A minibinder against a 6-phosphogluconate dehydrogenase C-terminal domain

The surface covered by the binder comprised a short helix and the loops on either side of it, in a 6-phosphogluconate dehydrogenase C-terminal domain-containing protein from Candidatus Curtissbacteria. The binder, a helical chain of 77 residues, met this surface with its first and third helices. All structures and binding effects described here, however plausible, were computed and not measured.

Target sequence: MVHNGIEYGVMQSIGEGFGVLEKSPYNLDLVKVAKLYQQGTLNSGFMMQRTIEALEKDPKLSQIEGFIEASGEGQWTVEEAKKQNVPVEIIEASLNFRARSRTDKKVSSSFTARLVAALRNVFGGHPVRHIR

Starting binder sequence: NSESDLLNDLLDKLTEKSDEFEKMDEEELKKEMFKILEDLKKKYGMEELPDDFEKFVKHIIFDAYESYVERIRLRNQ

The two are predicted to dock like this:
């Protein structure tokens, strides 16, 4: 499932990038940032549009926990890559991040993890955990 | 505050003018994006930007510029 493996890295990069932006001292409107990125060639596309949609629903992602459930598909990609002797650094790191989101509250509370969880919901219909 | 307001207004301006930007050449685009910044500096009374804020603003403009320049080049093949 190479497609799902690539999507892990894409979601993780978007999550980390917006996580950095969320910590900016300038009170950035992240919906506006995502909309600007959707105008660009490199950052634009299907997943950035999903990022806009997720942030329009909840700009602070304040109603969800960044608990990211395992689905097995990314693990298959990493296992197959290792059998074929193909390096998979970003995809594997993304899997490890998701595992940590289930056991480490610093990870699950991060904007990065909350955005990855939100993207999985919007893109693949995976459930999110609500904070309450 | 004025910095946050200027920055968020800049994000809007750079997005909403996409159709106009795509019709410019690269020199016109660069000039227009910095004109937008200068107009916003006047709007918010910020003739000089603090160093860290100015670097951040210029990174935003640079990112937008590169995205539109690539689209212009693809169109003009």
């Amino acid at each position: 499932m190479v497609h799902n493996g690539i999507e892990y890295g894409v979601m993780q990069s978007i999550g980390e990038g917006f996580g950095v932006l969320e910590k900016s001292p300038y009170n950035l409107d992240l919906v506006k940032v995502a909309k600007l990125y959707q105008q660009g060639t490199l950052n634009s596309g299907f997943m950035m549009q999903r990022t806009i949609e997720a942030l329009e629903k909840d700009p602070k992602l304040s109603q969800i926990e960044g608990f990211i459930e395992a689905s097995g598909e990314g693990q298959w990609t990493v296992e197959e890559a290792k059998k074929q002797n193909v390096p998979v650094e970003i995809i594997e790191a993304s899997l490890n991040f998701r595992a940590r989101s289930r056991t480490d509250k610093k990870v699950s509370s991060s904007f990065t993890a909350r955005l990855v969880a939100a993207l999985r919901n919007v893109f693949g219909g995976h459930p999110v955990r609500h904070i309450r | 505050n004025s910095e946050s307001d200027l920055l968020n207004d800049l994000l809007d301006k750079l997005t909403e003018k996409s159709d106009e930007f795509e019709k410019m050449d690269e020199e016109e685009l660069k000039k227009e994006m910095f004109k937008i910044l200068e107009d916003l500096k006047k709007k918010y009374g910020m003739e000089e930007l603090p160093d860290d804020f100015e670097k951040f603003v210029k990174h935003i403009i640079f990112d937008a510029y590169e995205s539109y320049v690539e689209r212009i080049r693809l169109r003009n093949q």

On the target, one loop presented Y26, N27, L28 and D29, the helix presented K32, V33, K35 and L36, and the next loop presented Q39, G40 and T41. A script chose the binder mutations, and each mutant was compared with the parent sequence, meaning the best design up to that point.

The first mutant combined E3->A, D12->N and E70->D. Binder E3 had rested against target Y26, D12 had formed a salt bridge with target K32, and E70 had no steady contact. In terms of predicted binding, this was a large step backward. No reliable bound arrangement emerged. Asparagine cannot supply the charge that paired with K32, which offered one possible explanation, although the effects of the mutations could not be separated.

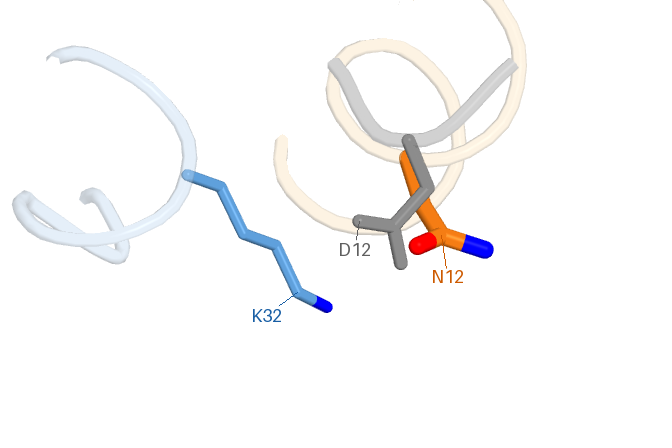
D12->N beside target K32, with the old side chain in gray, the new one in orange and target residues in blue. Dashes in these pictures mark polar contacts in a single prediction; only those that persist from model to model count as bonds in the text.

L7->T, N8->A and Y68->R were introduced together. Binder L7 had packed against target Y26 and L28, N8 had hydrogen-bonded to the backbone of N27 and D29, and Y68 had lain against Q39. The model indicated a large loss for binding and could not place the binder with confidence. An alanine side chain cannot form hydrogen bonds, so the loop may have lost an anchor.

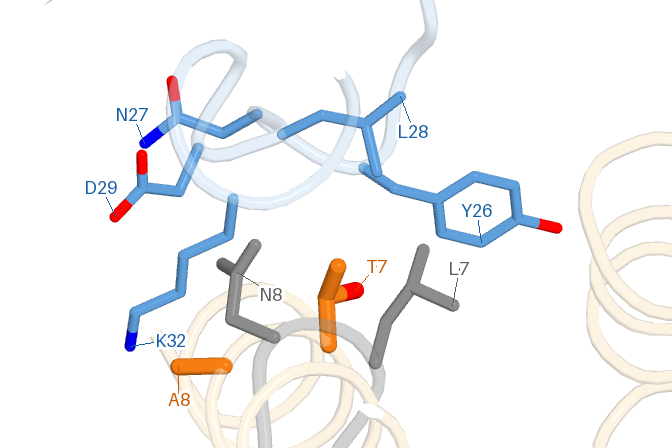
N8->A and L7->T near target Y26, N27, L28, D29 and K32.

Another mutant carried S18->T, S67->Q and R71->N. Binder S18 had grazed target Q39, S67 had grazed G40 and T41, and R71 had bonded to the Q39 backbone. The predicted interaction was weakened. T18 bonded to Q39, Q67 packed on G40 and N71 kept the backbone bond, but binder L14 lost target L36, while T15 shifted from Q39 to L36. The added polar contact perhaps failed to compensate for disturbed packing.

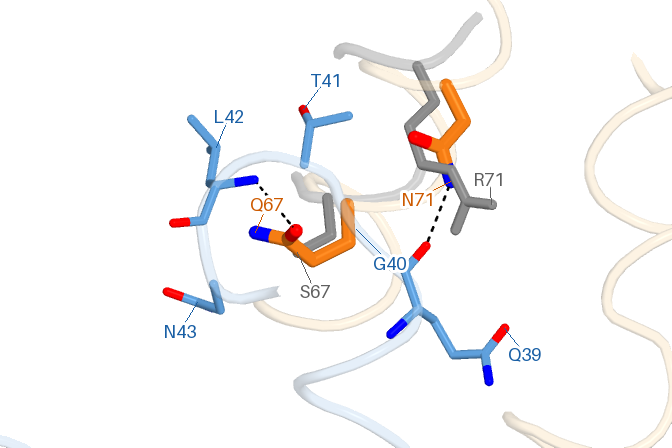
S67->Q and R71->N beside the target segment from Q39 to N43.

E3->I, S4->N and F53->T all concerned target Y26. Binder E3 and F53 had packed on it, and S4 and the F53 backbone had hydrogen-bonded to it. The predicted outcome was a loss of affinity. All the replacements touched Y26, but the hydrogen bonds disappeared, suggesting that proximity to the tyrosine was not sufficient.

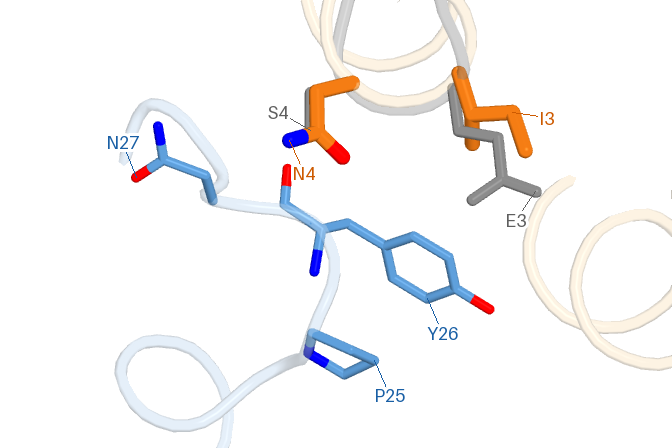
S4->N and E3->I near target P25, Y26 and N27.

Y68->T, V69->A and E70->A altered consecutive residues in the third helix, of which only Y68 had a steady contact, with target Q39. Predicted binding neither gained nor lost, and the parent sequence was retained. T68 no longer held Q39, but binder S18 packed against it, F56 reached target S24, and the R71 bond moved to the G40 backbone. This edge of the interface appeared able to rearrange.

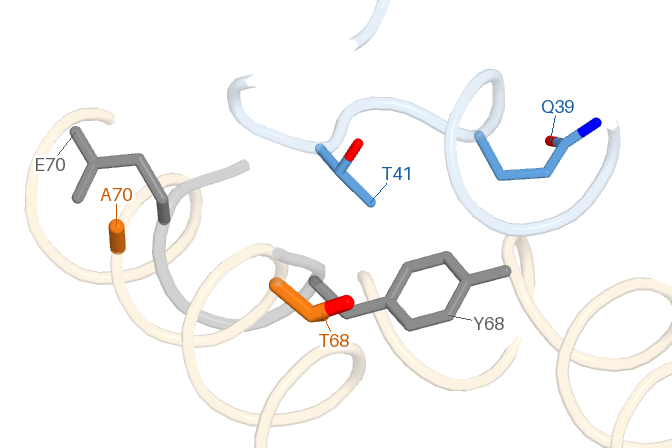
Y68->T and E70->A near target Q39 and T41.

The next mutant combined L7->A, L11->F and R71->K. Binder L7 had contacted target Y26 and L28, L11 had packed on K32 and V33, and R71 had bonded to the Q39 backbone. This was a predicted gain for binding, and the mutant became the parent sequence. F11 extended its packing to L36, A7 only brushed L28, K71 kept the backbone bond, and binder T15 gained a bond to the L36 backbone. The larger ring plausibly covered the nonpolar face of the target helix better, with A7, one turn away, perhaps making room.

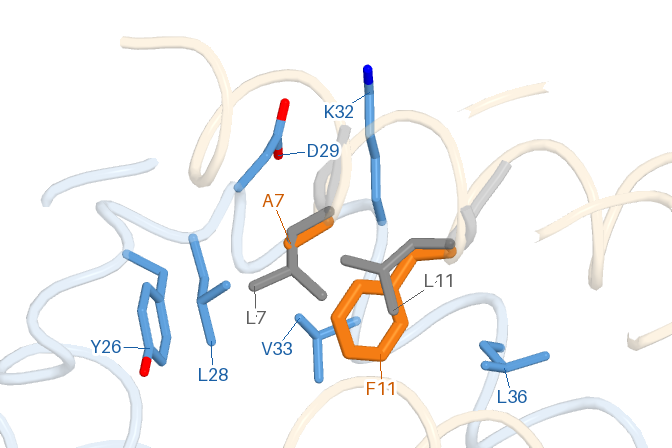
L11->F and L7->A against target Y26, L28, D29, K32, V33 and L36.

F53->I, F56->W and S67->Q were then made in this parent. Both phenylalanines had packed on target Y26, F56 also on L28, and S67 now bonded to the T41 backbone. The modelled interaction was greatly weakened, and no dependable complex was obtained. Tryptophan and glutamine may have been too bulky for these positions, while isoleucine removed a flat packing surface.

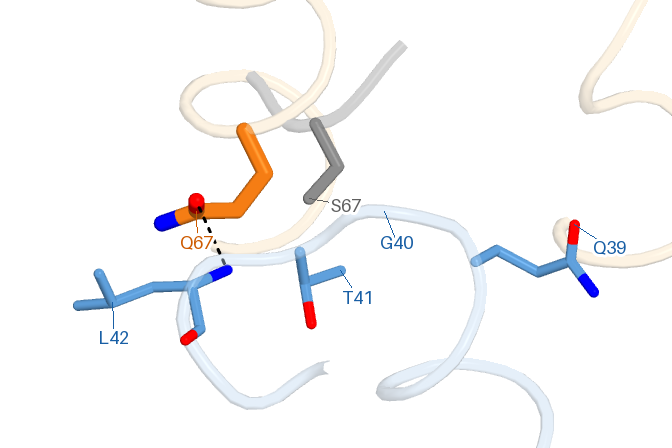
S67->Q beside target Q39, G40, T41 and L42.

E3->R, N8->T and S18->A fell along the first helix. Binder E3 had touched target Y26, N8 had bonded to the N27 and D29 backbone, and S18 had lightly touched Q39. A large loss of affinity was predicted. R3 and A18 kept similar contacts, but T8 lay against K32 without bonding to the loop, and binder S67 lost its bond to T41. As with alanine, the missing asparagine amide was a likely contributor.

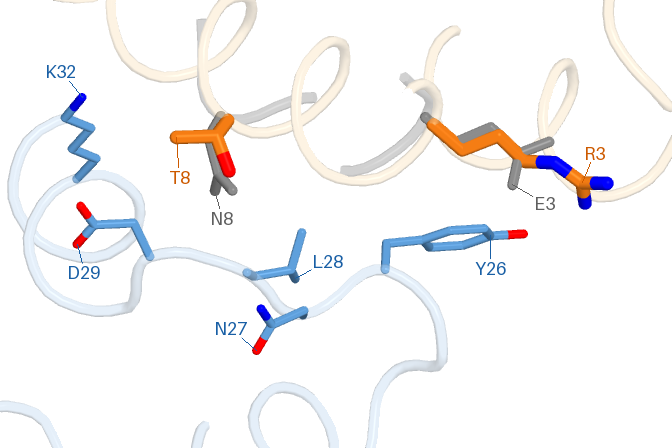
N8->T and E3->R near the target segment from Y26 to D29, and K32.

A further mutant carried F53->Y, F56->K and Y68->N. The original binder rings had packed on target Y26, on Y26 and L28, and on Q39, respectively. Predicted binding fell far below that of the parent sequence, and the binder's position was uncertain. Placing a charged lysine against a nonpolar patch was probably costly, although the other mutations may have contributed.

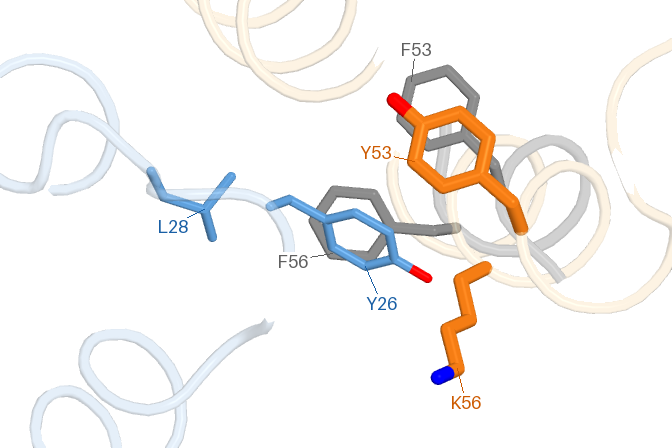
F56->K and F53->Y beside target Y26 and L28.

S4->Q, D52->Y and F56->V again surrounded target Y26. Binder S4 had bonded to its backbone, D52 had just reached it, and F56 had packed on it and L28. The calculations pointed to a large loss for binding, without a convincing bound structure. Glutamine may have been too long to reproduce the serine bond, and valine too short to replace the ring.

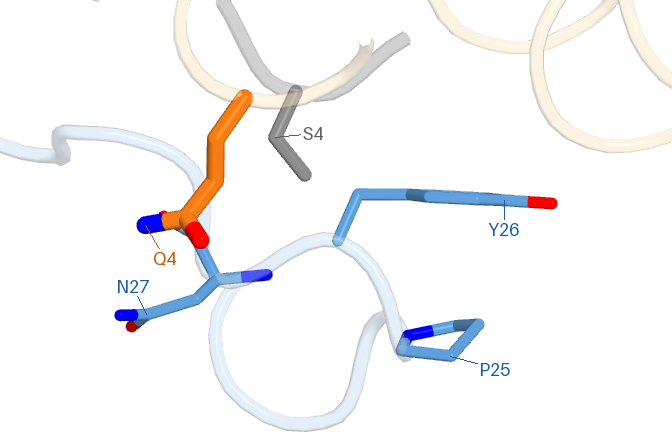
S4->Q near target P25, Y26 and N27.

N8->R, F11->V and T15->D changed the middle of the first helix. Binder N8 had bonded to the target loop, F11 had covered K32, V33 and L36, and T15 had packed on K35 and Q39 while bonding to the L36 backbone. The interaction was predicted to be much weaker, and no placement could be trusted. Losing the amide, the ring and the hydroxyl together presumably removed too much of the interface.

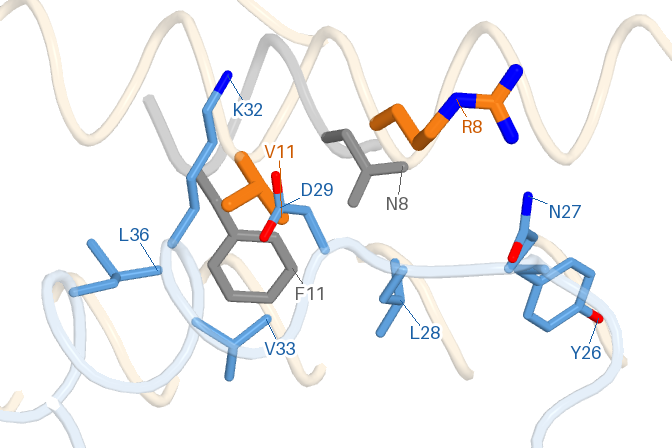
N8->R and F11->V against the target segment from Y26 to D29, and K32, V33 and L36.

L14->N, F53->Y and K71->R replaced binder residues that had packed on target L36, packed on Y26 and bonded to the Q39 backbone, respectively. The predicted outcome was a large loss of affinity. Each replacement kept its partner, while binder S18 gained a bond to Q39 and Y68 lost contact with it. The contacts explained little, though polar groups beside L36 or Y26 may have been costly to shield from water.

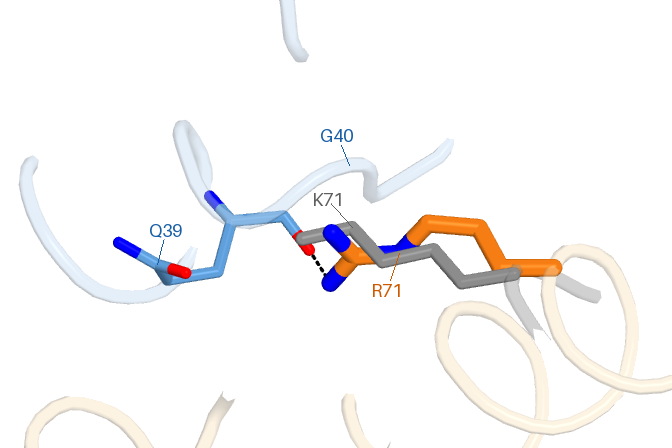
K71->R near target Q39 and G40.

D12->E, F53->M and A64->G were examined next. Binder D12 had paired with target K32, F53 had packed on Y26, and A64 had packed on L36. Predicted binding was essentially level with the parent sequence, which was kept. E12 maintained the salt bridge and M53 still packed on Y26, whereas G64 scarcely reached L36. Flexible, nonpolar methionine apparently could stand in for the ring.

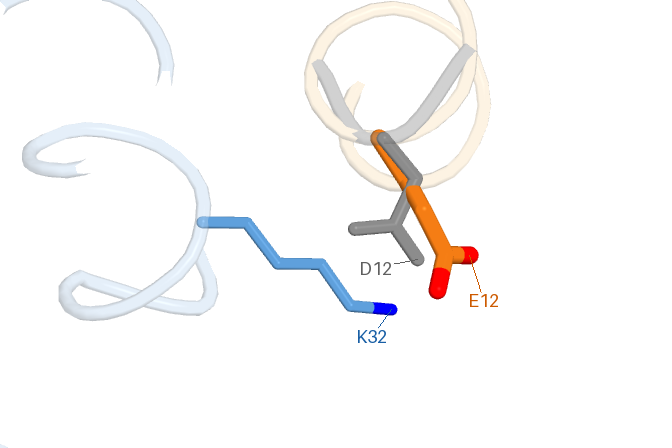
D12->E beside target K32.

Another mutant combined F53->Y, F56->L and I60->V. The phenylalanines had contacted target Y26, F56 also L28, and I60 had skimmed L36. This was a large predicted loss for binding. The replacements kept those contacts, but binder F11 shifted from L36 to L28, and T15 lost K35 and its bond to L36, although Y68 gained a bond to the Q39 backbone. Smaller side chains in the third helix may have let the first settle differently.

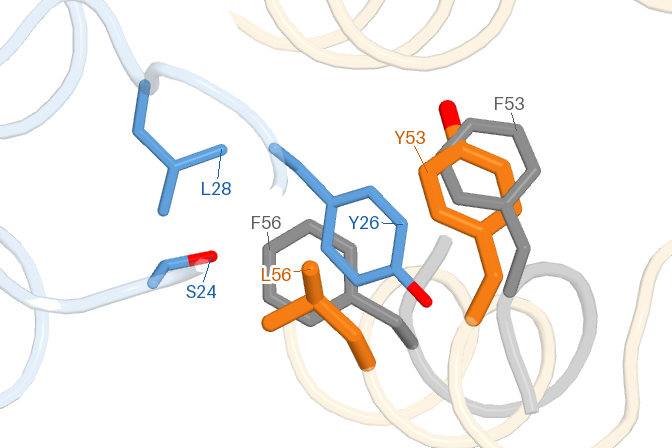
F56->L and F53->Y near target S24, Y26 and L28.

D12->E was also paired with V57->I and D63->T. Binder D12 had formed the salt bridge to target K32, while V57 and D63 had no steady contacts. The predicted interaction was strengthened, and this mutant became the parent sequence. E12 kept the bridge, I57 stayed off the target, T63 brushed T41, and binder S67 moved its bond from the T41 backbone to that of Q39. These modest changes did not clearly explain the gain, and D12->E had already appeared in a neutral mutant.

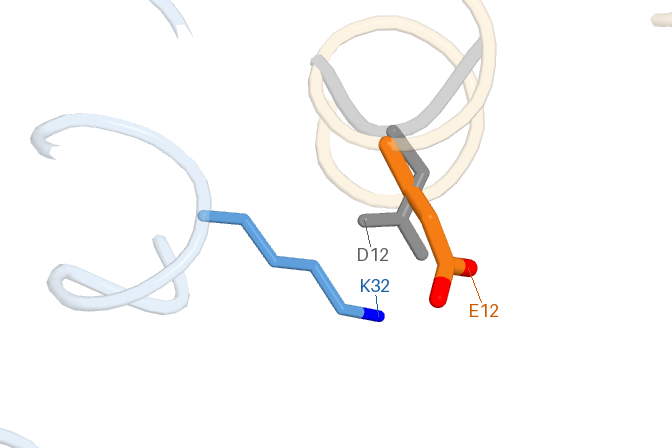
D12->E near target K32.

F11->L, D39->N and E47->P were made in the new parent. Binder F11 had packed on target K32, V33 and L36, whereas binder D39, in the second helix, and E47, in a loop, had no steady contacts. A loss of affinity was predicted, and the parent was retained. L11 did not reach L36, and binder L14 and A64 lost it too. This supported a role for the ring in organizing packing around L36, although indirect effects of the other mutations remained possible.

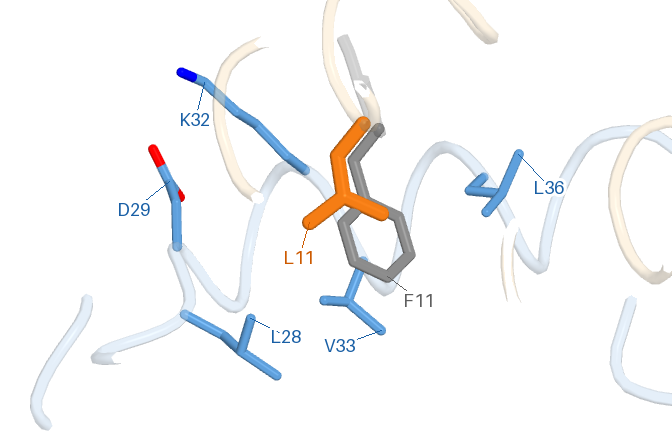
F11->L against target L28, D29, K32, V33 and L36.

The best design overall therefore carried L7->A, L11->F, D12->E, V57->I, D63->T and R71->K. Its interface was modelled with confidence, and its predicted binding was far better than that of the starting design.

Final binder sequence: NSESDLANDLFEKLTEKSDEFEKMDEEELKKEMFKILEDLKKKYGMEELPDDFEKFIKHIIFTAYESYVEKIRLRNQ

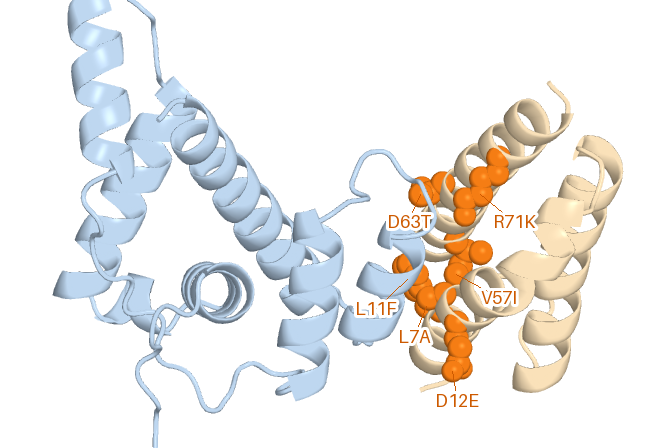
The final complex, with the target in pale blue, the binder in pale orange and side chains differing from the start as orange spheres.

Because mutations always came in groups, the preferences of this target remained inferences. The predictions favored nonpolar cover for its helix, with phenylalanine at binder position 11 spanning K32, V33 and L36, supported by L14 and T15. Against target Y26 and L28 they favored phenylalanine at position 56, with phenylalanine or methionine at 53 beside Y26. The preferred polar anchors were binder S4 and N8, bonding to the backbone of the first loop, and an acidic residue at 12 opposite target K32. Binder E3, beside Y26, was never replaced without a predicted loss. The edge near target Q39 seemed more accommodating, though serine was favored over glutamine at 67. The changes to avoid, on this computed evidence, were replacing N8 or F56, shrinking F11, neutralizing position 12, and introducing asparagine at 14 or tyrosine at 53.